# Side-chain replacements in a minibinder against a bacterial phycobilisome protein

Target, a bacterial phycobilisome protein: MHTLNHKLEKSILEADGRYLGAQELSQLEHYARSYAVRLQTYQQLRDNSDKFVLQALRKLAQSYPELIQQHGQRCKYDMTEVLRYVALSILRDDEIFFKEQIMSWLDTILLAHKRTAHCVLAYRYLQEAIATVLSNDALAMTRPYFDLITQSLEAHV

Starting minibinder: NLNENGETPYEKARRLMRYRLDRYEEASVKFAAILFNLAEILKTGALSKEAADELFLQRVKDLAEEFSDI

Predicted starting complex, target first:
Amino acid sequence: MHTLNHKLEKSILEADGRYLGAQELSQLEHYARSYAVRLQTYQQLRDNSDKFVLQALRKLAQSYPELIQQHGQRCKYDMTEVLRYVALSILRDDEIFFKEQIMSWLDTILLAHKRTAHCVLAYRYLQEAIATVLSNDALAMTRPYFDLITQSLEAHV
Amino acid sequence: NLNENGETPYEKARRLMRYRLDRYEEASVKFAAILFNLAEILKTGALSKEAADELFLQRVKDLAEEFSDI
């Protein structure tokens, strides 16, 4: 496994046997400039994940109370795990990592749930819950990952 | 259809997902710290460029070895 950001790993492997060049240093500088916001966003999502997920599920329950009564604990667990992957991917600045992790488990999760339309709505409500707390800069970092989640779920409808 | 731990395929997938998440989280936090430290070393000039590059590559190699099981 690659403990490195995929883009940086490629650059480091190509630099083997020589010192880092301008391209590698530029990639490191780009990551370093965004690091404070990425770390803060990761910490906020990690530390508040249960609260955000519960808020989303309470809103879903307004329209689908029977769904939440029957499946709420499983929904909470799965949404919390997906949100932790979003947070981790933001810290890594690595959408490829996120796609690999989500696709690796997506078929298993979707087959077990078989409720794709309700899942899309649940993740939209999760995004709304997060928006009540996170700054605009942090929210911007989450948007690509939530887009990937909803696009993937809609492709399985 | 239970596995040797008494798990359905779904339960096995959730357990493995949690294990990988926990390991990736630890690795990613350590990697981010390595990158931040390198940026500070280069900014302050605490080491020559050559020494900073060697330290960085060694720290990355050590991290990859620590997490070679994932």
């Amino acid at each position: 496994m690659h403990t490195l950001n995929h883009k940086l790993e490629k650059s480091i492997l190509e630099a083997d046997g020589r010192y880092l060049g301008a391209q590698e240093l530029s990639q490191l500088e780009h990551y370093a400039r965004s690091y404070a916001v990425r770390l803060q966003t990761y910490q906020q999502l990690r530390d508040n994940s249960d609260k955000f997920v519960l808020q989303a599920l309470r809103k879903l329950a307004q329209s689908y109370p029977e769904l939440i009564q029957q499946h709420g604990q499983r929904c909470k667990y799965d949404m919390t795990e997906v949100l932790r992957y979003v947070a981790l991917s933001i810290l890594r600045d690595d959408e490829i990592f996120f796609k690999e992790q989500i696709m690796s488990w997506l078929d298993t999760i979707l087959l077990a749930h078989k409720r794709t339309a309700h899942c899309v709505l649940a993740y939209r409500y999760l995004q709304e819950a997060i928006a009540t707390v996170l700054s605009n800069d942090a929210l911007a970092m989450t948007r690509p990952y939530f887009d990937l989640i909803t696009q993937s779920l809609e492709a399985h409808v | 259809n239970l596995n040797e731990n008494g798990e359905t395929p779904y339960e096995k997938a959730r357990r493995l997902m949690r294990y990988r998440l926990d390991r990736y989280e630890e690795a990613s936090v350590k990697f981010a710290a390595i990158l931040f430290n390198l940026a500070e070393i280069l900014k302050t000039g605490a080491l020559s460029k050559e020494a900073a590059d060697e330290l960085f590559l060694q720290r990355v190699k050590d991290l990859a070895e620590e997490f070679s099981d994932i």

The site was largely helical. The binder's first helix crossed aromatic and charged target residues, including Tyr42, Arg84, Tyr85 and Trp105, while its second lay along the target's N-terminal region, from Thr3 to Leu20.

All structures and outcomes were computed, and nothing was measured in a laboratory. Each binder mutant was compared with the template, the best design up to that point.

## Glycine in place of Leu16

Glycine in place of Leu16 was predicted to be neutral, and the template was kept. Neither residue made steady contact with the target, so the leucine probably contributed little to recognition.

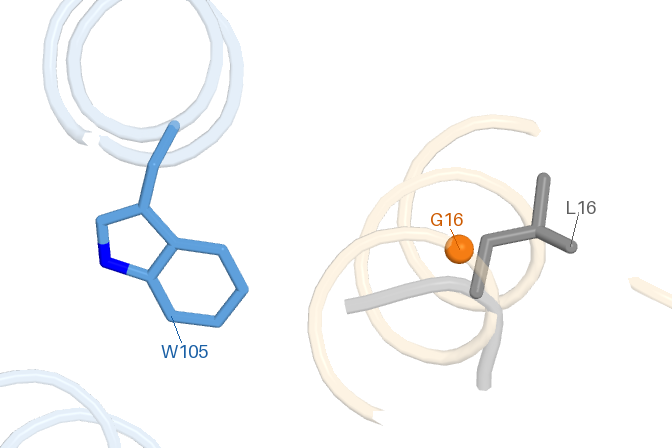
Glycine in place of Leu16 near target Trp105, with the old side chain gray, the new residue orange and the target blue. Dashes in these pictures mark polar contacts in a single prediction; the discussion ignores those that don't recur across predictions.

## Leucine in place of Ala64

Leucine in place of Ala64 brought a large predicted gain, and this mutant became the template. Alanine had only grazed target Thr3, whereas leucine packed against Thr3, Leu4, Glu9 and Leu13. The larger nonpolar side chain probably filled space that a methyl group could not reach.

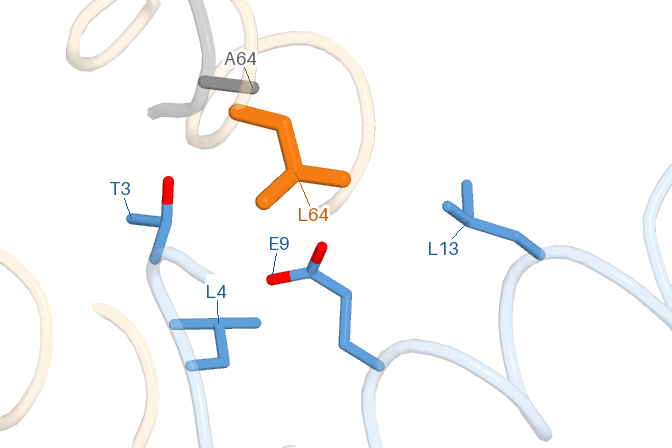
Leucine in place of Ala64, with target Thr3, Leu4, Glu9 and Leu13.

## Leucine in place of Tyr24

With leucine in place of Tyr24, the mutant came out behind in the prediction and was dropped. Tyrosine had rested against target Met1, Thr3 and Phe97, but leucine reached only Phe97. It was apparently too short to bridge to the target's N-terminus.

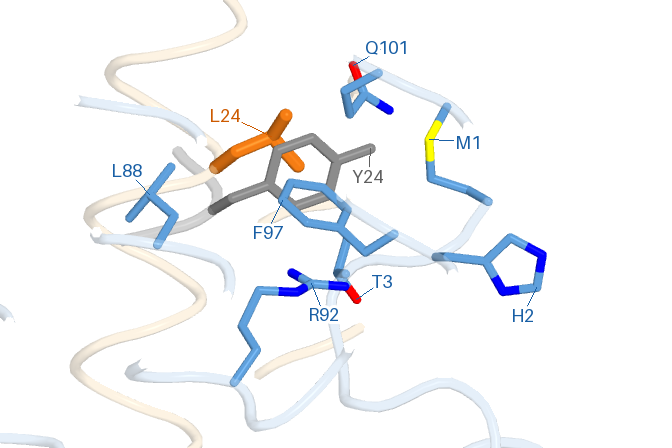
Leucine in place of Tyr24, with target Met1, Thr3 and Phe97.

## Tyrosine in place of Asp53

Tyrosine in place of Asp53 was predicted to be harmless, but was not adopted. Aspartate had touched target Tyr19 and Leu20 and hydrogen-bonded to the latter's backbone. Tyrosine gave up that bond and lay against target Leu20 and Leu25, perhaps an even trade of polar for nonpolar contact.

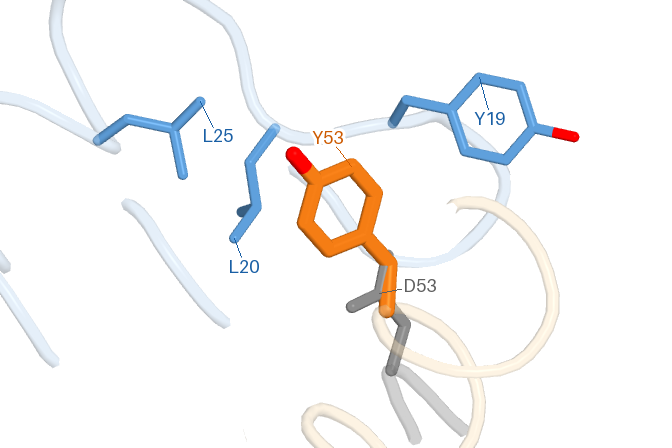
Tyrosine in place of Asp53, with target Tyr19, Leu20 and Leu25.

## Leucine in place of Glu50

Leucine in place of Glu50 gave a predicted loss, so glutamate stayed. Both residues lay against target Tyr19, and although contacts shifted elsewhere, the local ones did not explain the result.

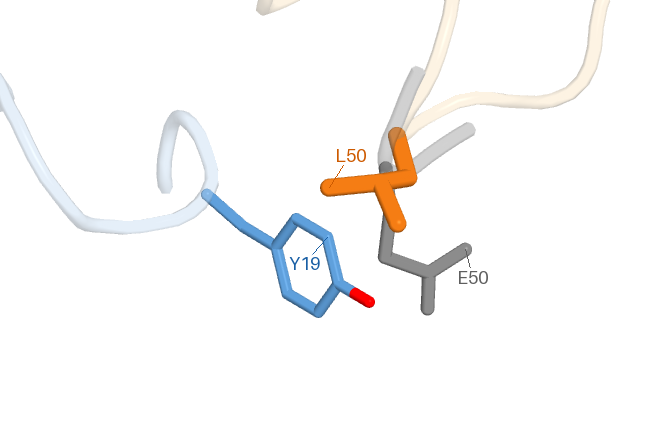
Leucine in place of Glu50, beside target Tyr19.

## Histidine in place of Tyr24

The mutant with histidine in place of Tyr24 was expected to be a weaker binder and was set aside. Like leucine, histidine retained target Phe97 but lost Met1 and Thr3. An aromatic ring alone seemed insufficient without tyrosine's reach.

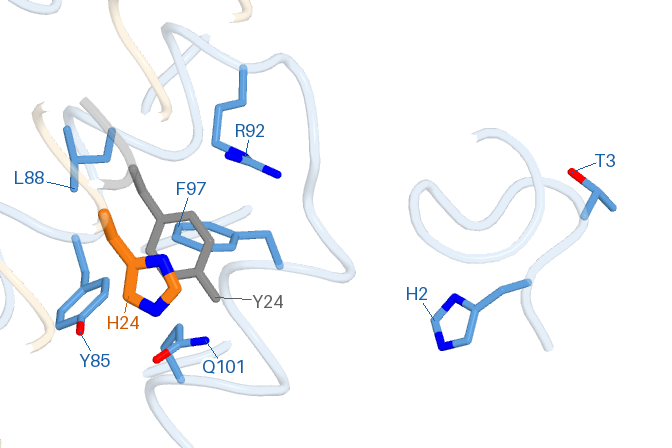
Histidine in place of Tyr24, with target Thr3, Phe97 and Gln101.

## Methionine in place of Glu25, phenylalanine in place of Glu50

Methionine in place of Glu25, together with phenylalanine in place of Glu50, was predicted to be strongly deleterious, and neither was kept. Binder Glu25 had formed a hydrogen bond to target Tyr42 and a salt bridge to Arg46, while binder Glu50 had met target Tyr19. The mutant could not be placed reliably on the target, so its contacts were unknown and neither replacement could be singled out.

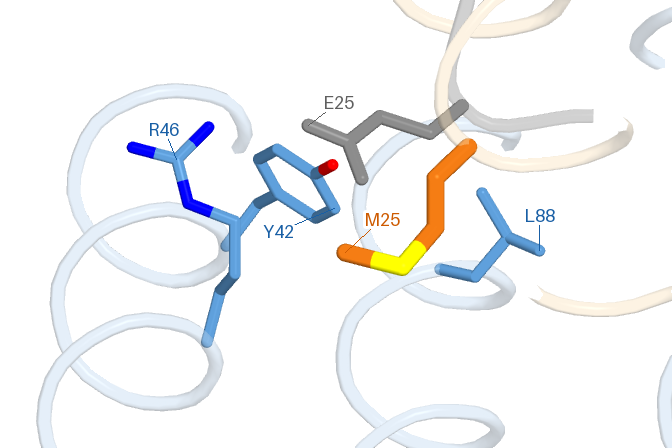
Methionine in place of Glu25, with target Tyr42, Arg46 and Leu88.

## Lysine in place of Leu64

Lysine in place of Leu64 was predicted to be harmful, leaving the template unchanged. Lysine formed a salt bridge with target Glu9 but gave up leucine's packing, including that against Thr3, Leu4 and Leu13. The charge pair apparently could not repay the lost nonpolar contact.

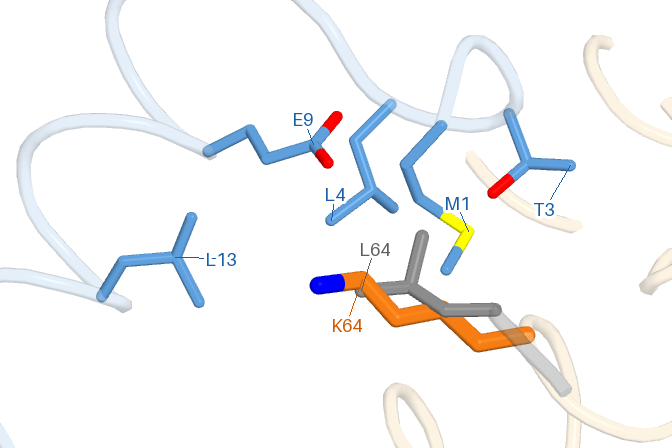
Lysine in place of Leu64, with target Thr3, Leu4, Glu9 and Leu13.

## Tyrosine in place of Leu57, glutamate in place of Phe67

Combining tyrosine in place of Leu57 with glutamate in place of Phe67 produced a large predicted loss, and the pair was discarded. Tyrosine kept leucine's contact with target Ile12 and added Leu20. Glutamate, like phenylalanine, touched target Thr3. Crowding at 57 or the cost of shielding a charge from water at 67 might have contributed, but the contacts did not settle the cause.

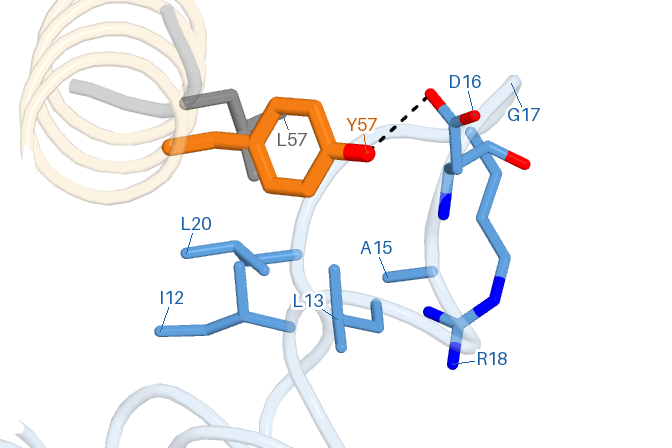
Tyrosine in place of Leu57, with target Ile12, Asp16 and Leu20.

## Phenylalanine in place of Met17, valine in place of Tyr24

With phenylalanine in place of Met17 and valine in place of Tyr24, the mutant came out far behind in the prediction and was rejected. Phenylalanine retained target Tyr85 and Trp105 and added Glu81, but the hydrogen bond from the binder's backbone to target Tyr85 disappeared. Valine held target Met1 and Phe97 while losing Thr3, as the other replacements at 24 had.

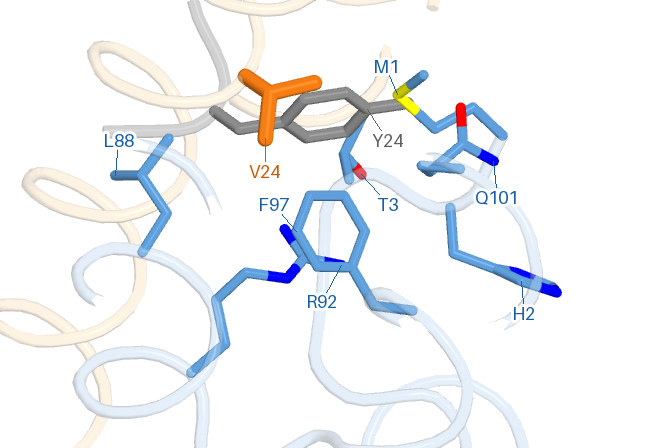
Valine in place of Tyr24, with target Met1, Thr3 and Phe97.

## Phenylalanine in place of Met17, leucine in place of Tyr24

Phenylalanine in place of Met17, paired with leucine in place of Tyr24, was predicted to be deleterious and was not retained. Phenylalanine touched only target Tyr85, and leucine exchanged target Met1 and Thr3 for His2 while keeping Phe97. Leucine alone had also fallen behind, so the ring at 17 offered no evident rescue.

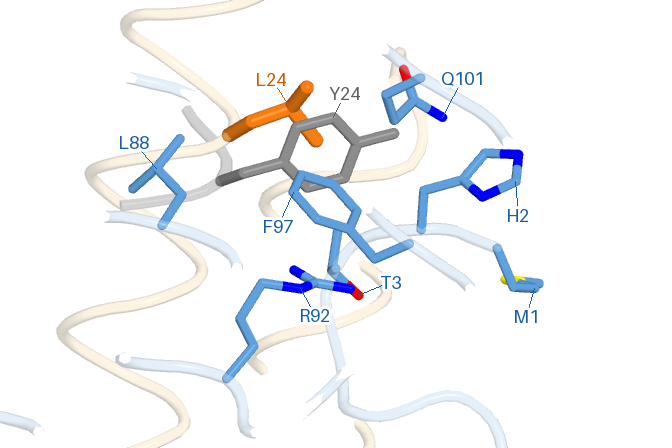
Leucine in place of Tyr24, with target His2, Thr3 and Phe97.

## Glycine in place of Leu64

Glycine in place of Leu64 was expected to make a much weaker binder, and leucine remained. Packing against target Thr3, Leu4, Glu9 and Leu13 vanished, with no steady contact to replace it. Together with alanine and lysine, glycine suggested that this position needed both bulk and nonpolar character.

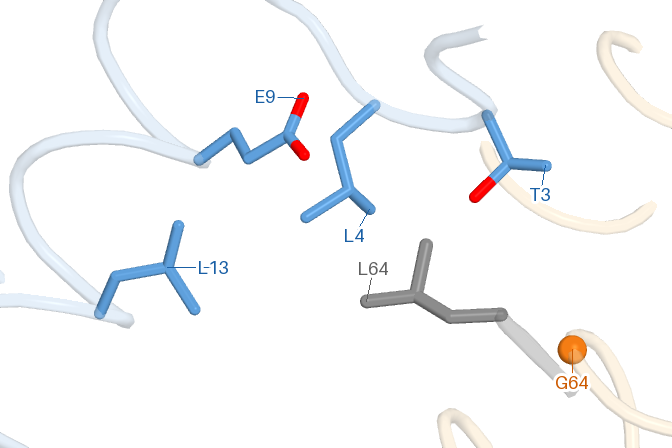
Glycine in place of Leu64, with target Thr3, Leu4, Glu9 and Leu13.

## Threonine in place of Ser28

Threonine in place of Ser28 was predicted to be beneficial and joined Leu64 in the template. Serine had packed against target Leu91, and threonine reached Arg92 as well. Its extra methyl group probably improved the fit while preserving a small, polar side chain.

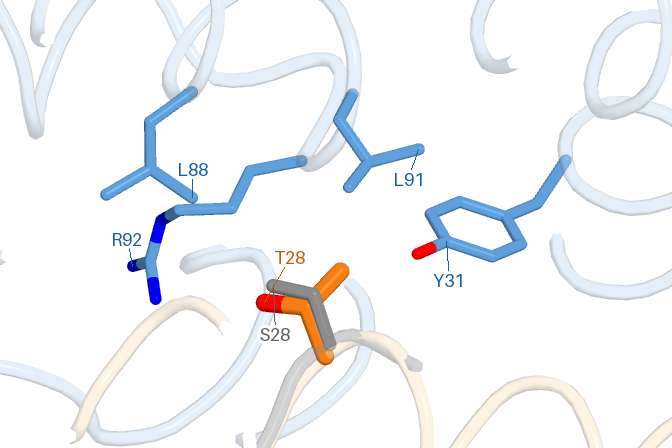
Threonine in place of Ser28, with target Leu91 and Arg92.

## Asparagine in place of Ile70

Asparagine in place of Ile70 caused a large predicted loss and was not carried forward. The terminal isoleucine had merely brushed target Thr3, and asparagine made no lasting contact, a difference too small to explain the outcome. Elsewhere, binder Tyr24 lost target Thr3 and binder Glu25 lost its salt bridge to target Arg46, suggesting a wider shift in the modelled interface.

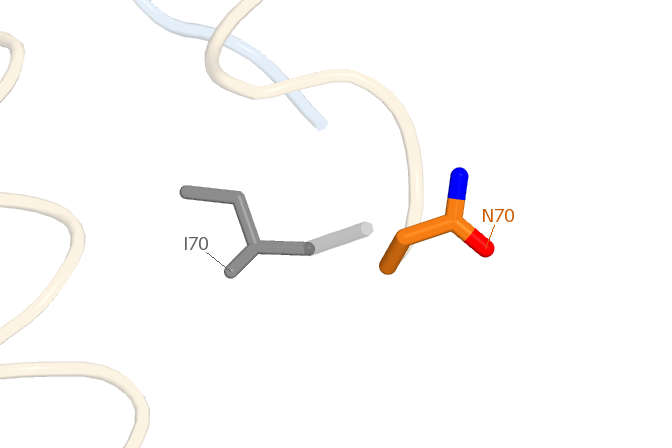
Asparagine in place of Ile70, with the old binder overlaid on the new pose.

## Histidine in place of Leu21, leucine in place of Ala39

The mutant with histidine in place of Leu21 and leucine in place of Ala39 came out ahead in the prediction and became the template. Histidine preserved the packing against target Arg84, Tyr85 and Leu88 and added hydrogen bonds to the side chain and backbone of Arg84. That arginine also gained a salt bridge from binder Asp22. Leucine at 39 lightly touched target Glu29 and Ala32, where alanine had made no steady contact. The polar network was a plausible source of the gain, but neither replacement was tested alone.

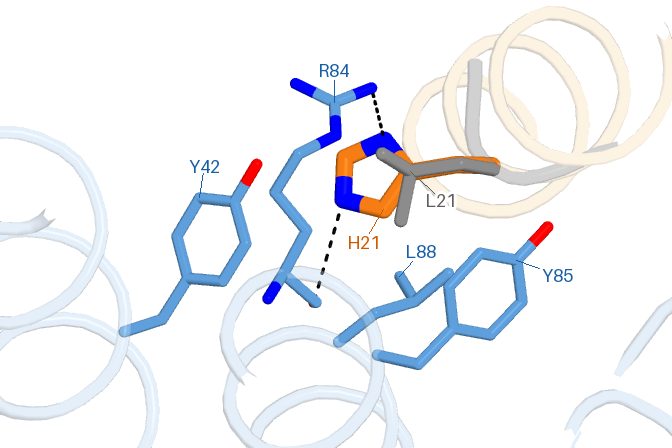
Histidine in place of Leu21, with target Arg84, Tyr85 and Leu88.

## Lysine in place of Glu25, tyrosine in place of Phe67

Lysine in place of Glu25, with tyrosine in place of Phe67, was predicted to be neutral, so the template stood. Lysine still lay against target Tyr42, but lost the hydrogen bond and brought a like charge near Arg46. Tyrosine maintained the contact with target Thr3. Binder His21 gained a hydrogen bond to target Tyr42 while losing one to Arg84, a rearrangement that may have cushioned the charge reversal.

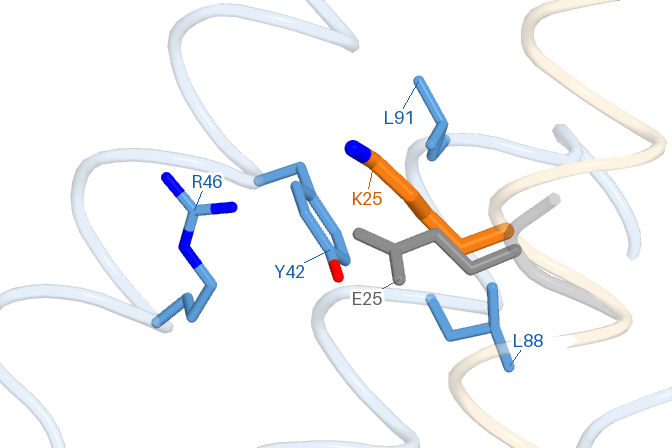
Lysine in place of Glu25, with target Tyr42 and Arg46.

## The resulting design and the target's preferences

The best design overall: NLNENGETPYEKARRLMRYRHDRYEEATVKFAAILFNLLEILKTGALSKEAADELFLQRVKDLLEEFSDI

It carried His21, Thr28, Leu39 and Leu64 and came out far ahead of the starting design in the prediction, with a confidently modelled interface.

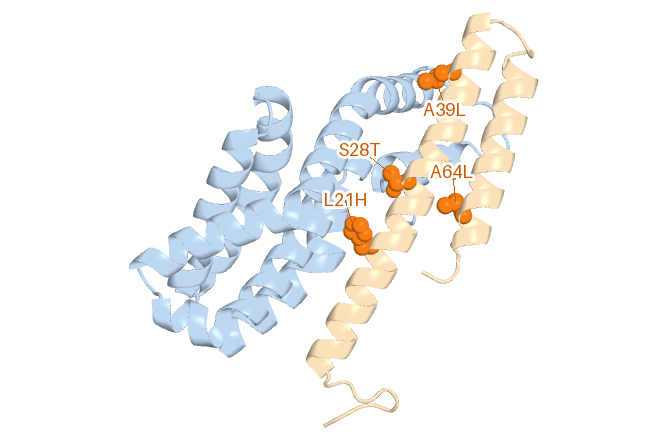
The final complex, with the target pale blue, the binder pale orange and the replaced side chains as orange spheres.

The predictions most clearly favored two binder residues facing the target's N-terminal region: a bulky nonpolar leucine at 64, and a tyrosine at 24 long enough to span target Thr3 and Phe97. They also preferred threonine to serine at 28 and, as a pair, a hydrogen-bonding histidine at 21 with leucine at 39. Binder Phe31, Leu35 and Phe56 supplied further nonpolar packing but were never varied.

The predictions disfavored small or charged residues at 64, shorter side chains at 24, leucine at 50 and asparagine at 70. Methionine at 25 with phenylalanine at 50, and tyrosine at 57 with glutamate at 67, were combinations to avoid. Glycine at 16, tyrosine at 53 and the pairing of lysine at 25 with tyrosine at 67 were tolerated without predicted benefit.